# Sequence changes in a minibinder directed at Pandoraea SpaK

The target was the surface presentation of antigens protein SpaK from Pandoraea, possibly a single domain of it.

Target sequence: MNYDVATLVRNTLSMLGCDQQRVSDFDNHSTITLSFFRTPDINILEIDGNIWFHSIFDFRDFDEIKSRSNEIIKIMMTPYEWSLSRSIGLTAGNEQIEQLAVINPEYLNGRTNLCEALQDFYQHLKEIIQPS

Starting minibinder: RRRPGSRLREVALTIKQPVTGSDAEIQAFVDQLRAAPPIVNDLGVPFPVRRARAIRLPGGRVEVREVLGADFEEDDERADAALFSLADVIAR

All structures and binding changes reported here were computational predictions, not experimental observations.

## 1. p.Leu13Met

Next to the reference (the best design so far, initially the starting sequence), the p.Leu13Met variant was predicted to bind far worse. Leu13, in the binder's first strand, had packed against target Ile32 and Leu34. Methionine is also hydrophobic, though longer and more flexible, but no reliable complex emerged to explain the loss.

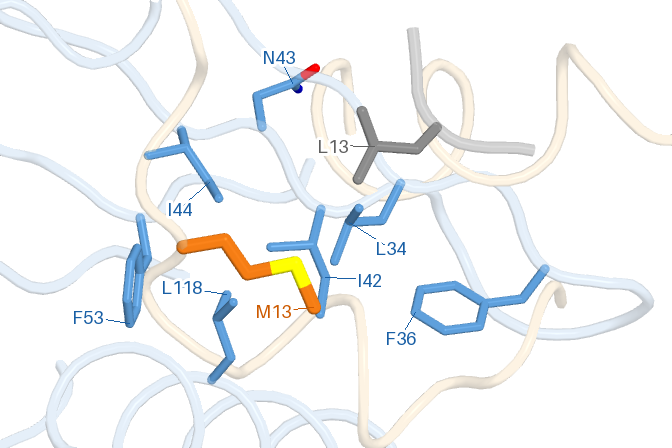
Binder p.Leu13Met overlaid on the earlier pose near target Leu34 and Phe36, with the old side chain gray, the new one orange and target residues blue. These views use one predicted model apiece and draw its polar contacts as dashes; the discussion ignores those that don't recur across predictions.

## 2. p.Lys16His+p.Gln32Glu

Computationally, the binder carrying p.Lys16His+p.Gln32Glu bound more favorably than the reference, and replaced it. In a shifted pose, first-strand His16 kept lysine's backbone pairing and packing with target Thr31 and added a hydrogen bond to target Thr33. Position 32, in the binder's first helix, made no persistent contact with either side chain. The added bond may have helped, but neither mutation was tested alone.

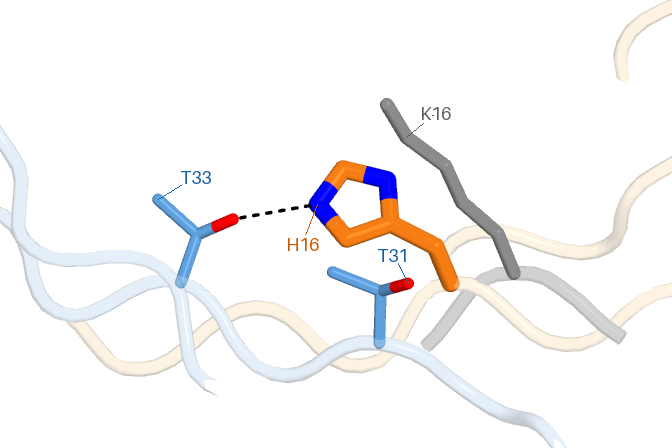
Binder p.Lys16His beside target Thr31 and Thr33.

## 3. p.Glu10Arg+p.Leu83Pro

Against the reference, p.Glu10Arg+p.Leu83Pro was predicted to leave a much poorer binder. No dependable pose was found. First-strand Glu10 had only grazed target Ser35 and Phe37, whereas Leu83, in the second helix, had packed against target Leu34 and Phe36. Proline could have disrupted that helix, although the charge reversal may also have contributed.

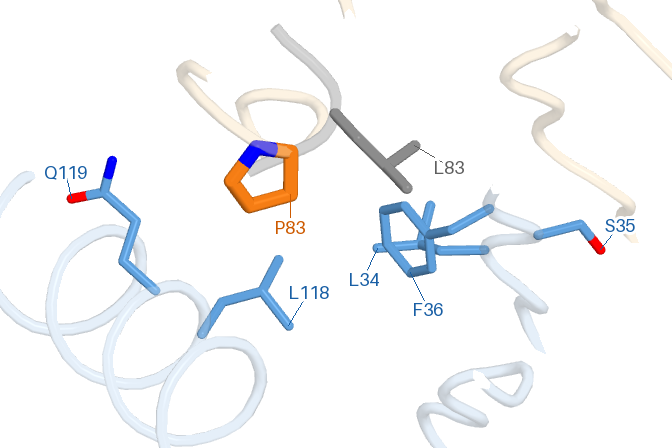
Binder p.Leu83Pro with target Leu34, Ser35 and Phe36.

## 4. p.Thr14His

The p.Thr14His variant was predicted to bind worse than the reference. His14 preserved the first strand's backbone pairing with target Thr33 and added a hydrogen bond to target Ser35. However, the pose shifted, and binder His16 lost its packing on target Thr31 and its bond to target Thr33, apparently an unfavorable exchange.

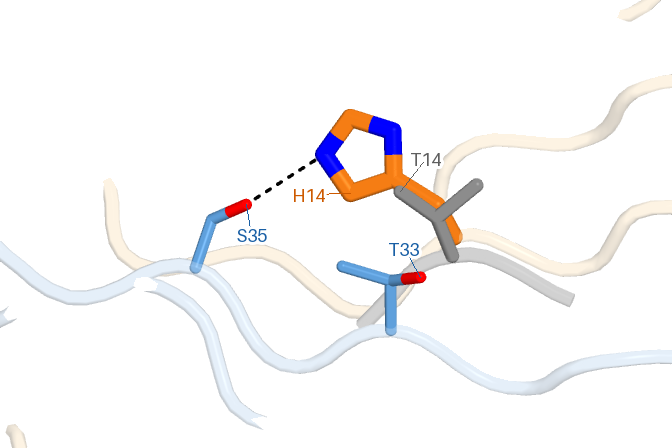
Binder p.Thr14His beside target Thr33 and Ser35.

## 5. p.Leu13Met+p.Val67Thr

With p.Leu13Met+p.Val67Thr, computed binding improved, and this design became the reference. Met13 packed against target Ile32 and Leu34 as leucine had, while position 67, in the fifth strand, remained without steady contact. The binder shifted: its Phe72 and Glu74 reached target Phe37 and Arg38, respectively, while its Phe84 and Ala87 left target Leu34. Given design 1, methionine's effect seemed to depend on context, here including His16, Glu32 and Thr67 in the binder.

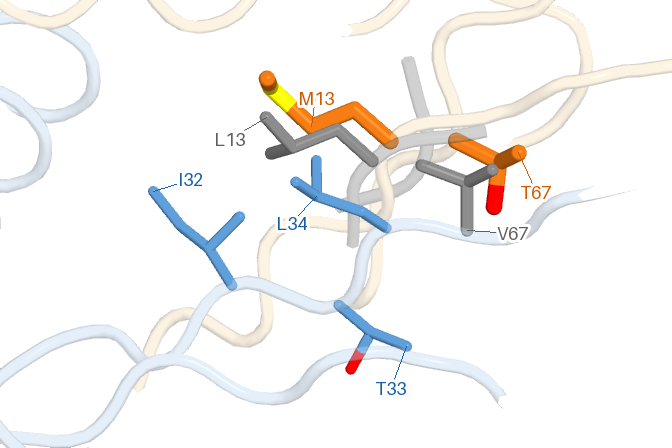
Binder p.Leu13Met+p.Val67Thr, shown with target Ile32, Thr33 and Leu34.

## 6. p.Thr20Met+p.Glu25Trp

Relative to the reference, p.Thr20Met+p.Glu25Trp was predicted to weaken binding greatly. Binder Thr20, in a loop, had brushed target Met1 and Tyr3, and first-helix Glu25 had brushed target Met1. Both were replaced by larger, more hydrophobic residues. No credible pose resulted, and such marginal contacts did not explain why.

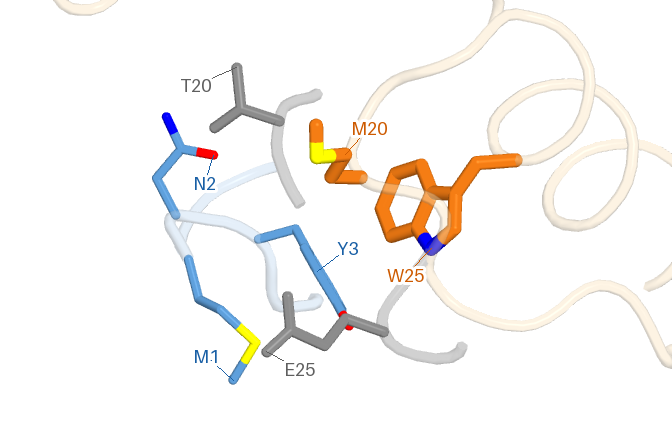
Binder p.Thr20Met+p.Glu25Trp overlaid on the earlier pose near target Met1, Asn2 and Tyr3.

## 7. p.Glu25Lys+p.Ile26Tyr

Next to the reference, p.Glu25Lys+p.Ile26Tyr was predicted to bind far worse. These first-helix mutations reversed a charge at the edge of target Met1 and introduced an aromatic ring where isoleucine had made no lasting contact. The complex could not be modelled reliably. Designs 6 and 7 both removed binder Glu25, but neither isolated its role.

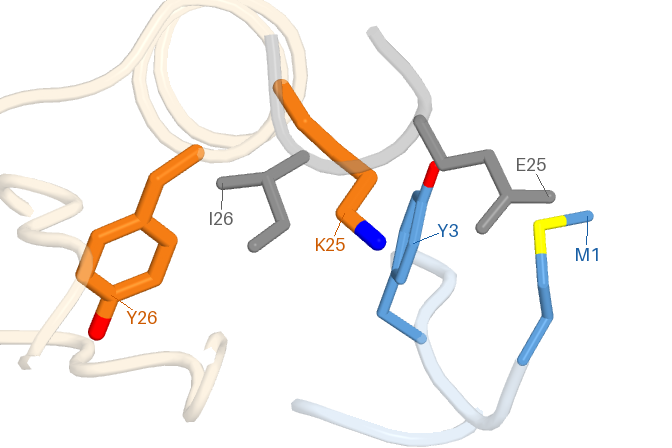
Binder p.Glu25Lys+p.Ile26Tyr overlaid on the earlier pose near target Met1 and Tyr3.

## 8. p.Glu10Val

Computationally, the binder carrying p.Glu10Val compared very unfavorably with the reference. Whereas Glu10 had skimmed target Ser35 and Phe37, Val10 packed against target Leu34 and Phe36 in a different binding arrangement. Removing this charge from the first strand may have encouraged an alternative, poorer fit.

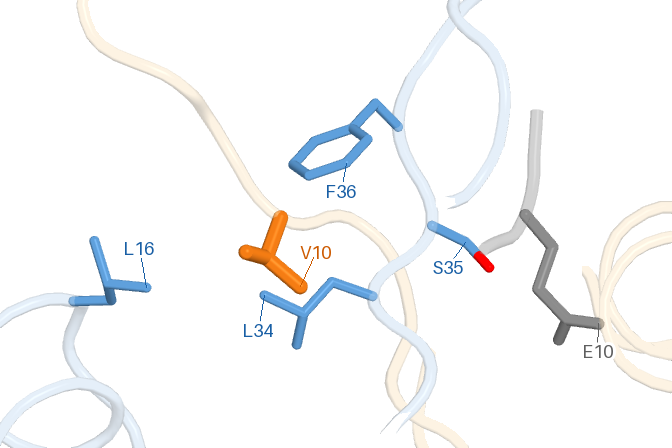
Binder p.Glu10Val near target Leu34 and Phe36, with the old binder overlaid on the new pose.

## 9. p.Asp88Arg

Against the reference, p.Asp88Arg was predicted to yield a better binder, and it was carried forward. Second-helix Asp88 had scarcely reached target Cys115; the longer arginine packed against it. Binder Arg9 and Val11 also gained contacts with target Phe36, and binder Glu32 bonded to the backbone of target Tyr3, although binder Glu74 released target Arg38. Greater reach plausibly contributed.

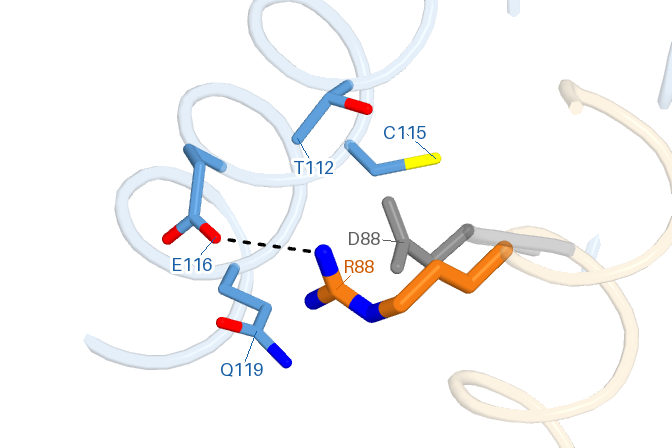
Binder p.Asp88Arg with target Cys115, Glu116 and Gln119.

## 10. p.Leu83Arg

The p.Leu83Arg variant was predicted to bind much worse than the reference. Arg83 retained packing on target Phe36 but lost target Leu34. As the pose shifted, binder Arg9 and Val11 lost target Phe36, and binder Ile15 lost target Val9. This hydrophobic site appeared to suit leucine better than a charged residue, consistent with design 3 also faring badly without it.

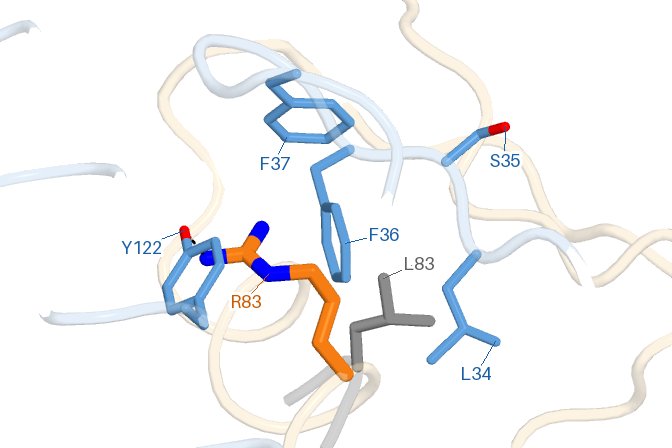
Binder p.Leu83Arg with target Leu34, Phe36 and Tyr122.

## 11. p.Ala79Val

With p.Ala79Val, computed binding fell below that of the reference. Like alanine, second-helix Val79 packed against target Phe37. Binder Asp80 gained a salt bridge to target Lys126, but binder Arg9, Phe29 and Glu32 lost contacts with target Phe36, Leu8 and Tyr3, respectively. The branched side chain may have been too bulky here.

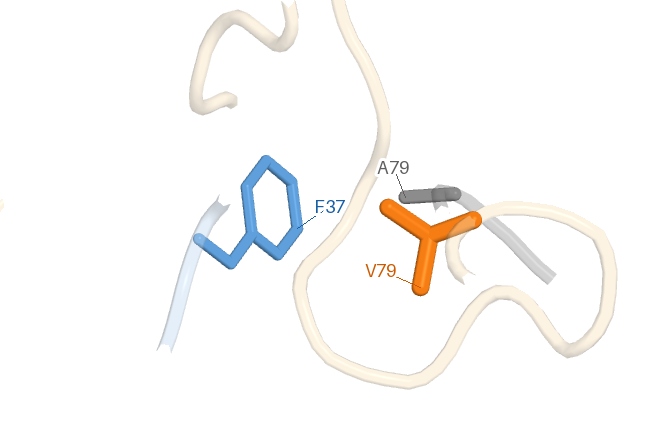
Binder p.Ala79Val beside target Phe37.

## 12. p.Leu68Tyr+p.Asp80Glu

Against the reference, p.Leu68Tyr+p.Asp80Glu was predicted to leave a poorer binder. Fifth-strand Leu68 had packed against target Val5, whereas Tyr68 merely brushed target Leu13. Second-helix Asp80 had nestled against the target's Phe36–Arg38 loop, hydrogen bonding to its backbone and to target Tyr122. In the shifted pose, Glu80 kept only Tyr122, although binder Glu74 gained a salt bridge to target Arg38. Aspartate's shorter reach probably suited this loop, but either mutation could have caused the decline.

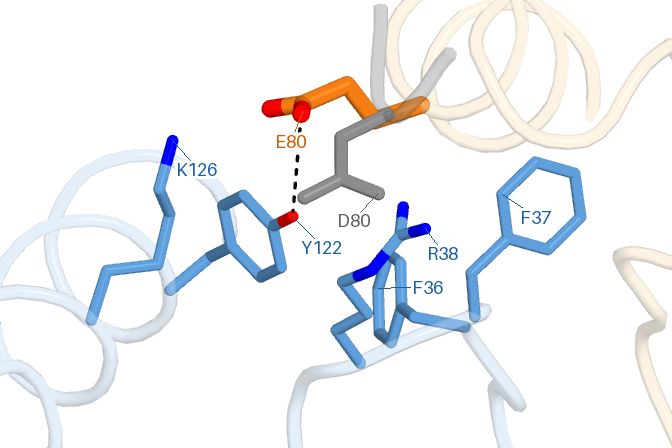
Binder p.Asp80Glu with target Phe36, Phe37, Arg38 and Tyr122.

## 13. p.Leu83Lys+p.Arg88Asp

Next to the reference, p.Leu83Lys+p.Arg88Asp was predicted to bind far worse, and no trustworthy pose emerged. The mutations put a charge in place of the leucine that had met target Leu34 and Phe36, and removed the arginine that had met target Cys115. Earlier references had tolerated binder Asp88, making Lys83 the likelier, though unproven, main cause.

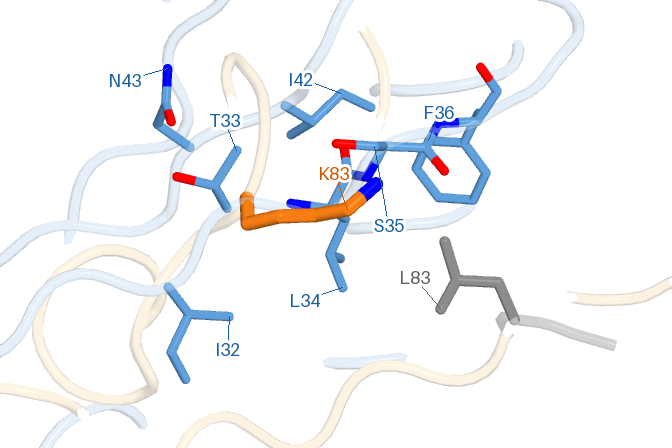
Binder p.Leu83Lys overlaid on the earlier pose near target Leu34 and Phe36.

## 14. p.Arg9Lys+p.Ala91Glu

Computationally, the binder carrying p.Arg9Lys+p.Ala91Glu bound less favorably than the reference. First-strand Lys9 kept packing on target Phe37 but lacked arginine's hydrogen bonds to the backbone of target Phe36 and Phe37. At the second helix's end, Glu91 exchanged alanine's contact with target Arg111 for target Asn113, Leu114 and Cys115. The pose shifted, and binder Phe29 left target Tyr3 and Leu8. These losses may have outweighed the gains, but the mutations' effects could not be separated.

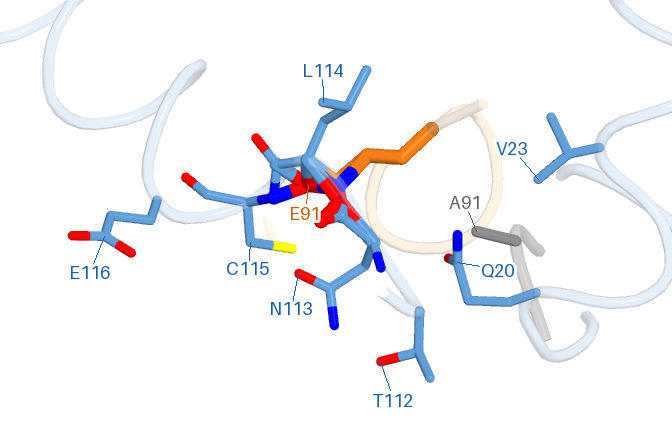
Binder p.Ala91Glu near target Asn113, Leu114 and Cys115, with the old binder overlaid on the new pose.

## 15. p.Ala87Val

Against the reference, p.Ala87Val was predicted to produce a better binder, which became the new reference. Second-helix Ala87 had only grazed target Leu13 and Cys115; valine packed against target Leu34, probably filling hydrophobic space. The pose shifted, bringing binder Gln17, Pro18 and Val19 against target Ser24, Asp25 and Val23, respectively, while binder Phe29 left target Tyr3 and Leu8.

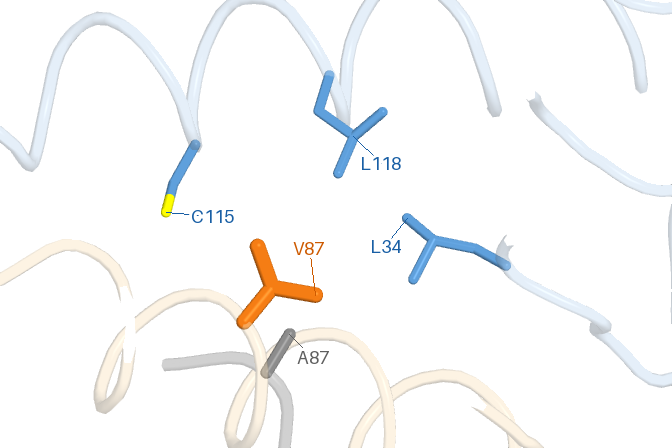
Binder p.Ala87Val with target Leu34, Cys115 and Leu118.

## 16. p.Ala79Asp+p.Arg88Tyr

The p.Ala79Asp+p.Arg88Tyr variant was predicted to bind much worse than the reference and could not be placed with confidence. A carboxylate replaced the methyl group facing target Phe37, and a rigid ring replaced the flexible arginine at target Cys115. Together with design 11, this suggested that binder position 79 favored a small nonpolar residue, although Tyr88 may also have been responsible.

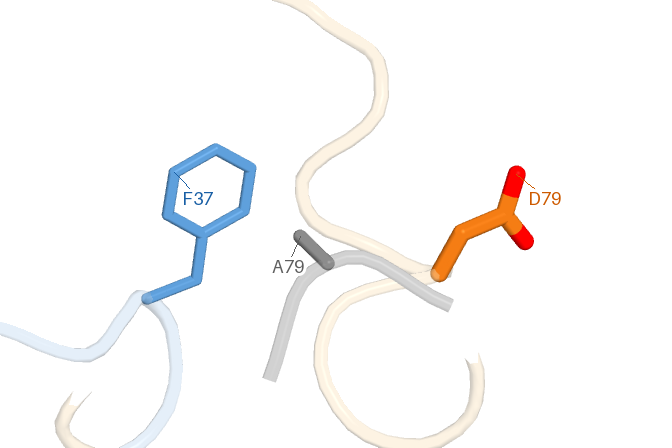
Binder p.Ala79Asp overlaid on the earlier pose beside target Phe37.

## 17. p.Val19Met+p.Glu32Met

With p.Val19Met+p.Glu32Met, computed binding was comparable to that of the reference, which was retained. Binder loop residue Met19 packed against target Val23 as valine had. Binder Met32 kept target Cys18 but lost glutamate's packing and hydrogen bonds to the backbone of target Asp19 and Gln20, along with the like-charge encounter with Asp19. Binder Ile39 gained target Thr12, while binder Gln17 and Pro18 lost contacts. These changes may have offset one another.

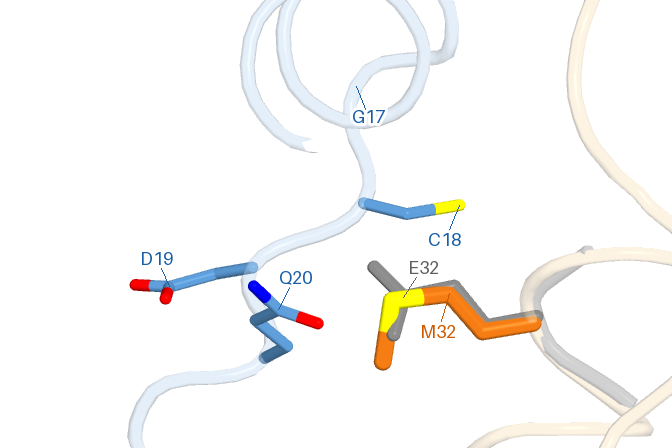
Binder p.Glu32Met beside target Cys18, Asp19 and Gln20.

## What the predictions favored

Design 15 was best overall, carrying p.Leu13Met+p.Lys16His+p.Gln32Glu+p.Val67Thr+p.Ala87Val+p.Asp88Arg. Its interface was modelled with confidence, and it was predicted to bind far better than the starting design.

Final sequence: RRRPGSRLREVAMTIHQPVTGSDAEIQAFVDELRAAPPIVNDLGVPFPVRRARAIRLPGGRVEVRETLGADFEEDDERADAALFSLVRVIAR

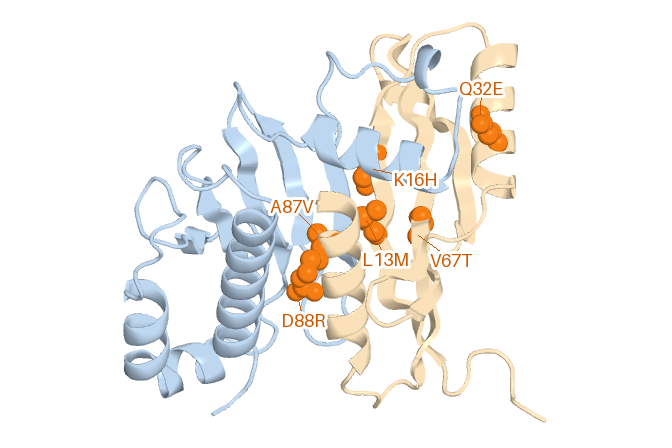
The final complex, with the target pale blue, the binder pale orange and side chains that differ from the start as orange spheres.

The predictions favored a binder strand whose positions 12, 14 and 16 paired with the backbone of target Ser35, Thr33 and Thr31. Histidine at 16 supplied further hydrogen bonding, while position 13 presented a hydrophobic residue to target Ile32 and Leu34, with methionine acceptable only in the later context.

On the binder's second helix, the preferred pattern was small Ala79 against target Phe37, nonpolar Leu83 and Val87 against target Leu34, aromatic Phe84 against target Phe36, Leu118 and Tyr122, and long Arg88 against target Cys115. Binder Arg9 and Asp80 hydrogen bonded to the target's backbone around Phe37, and binder Glu25 ultimately formed a salt bridge with target Arg22.

The single mutations argued against a positive charge at binder position 83 and against valine at 10 or 79 and histidine at 14. Paired mutations suggested, less firmly, avoiding proline at 83, charge at 79, and replacement of Arg9, Glu25 or Asp80. An added hydrogen bond or salt bridge did not ensure better predicted binding when established contacts were lost elsewhere.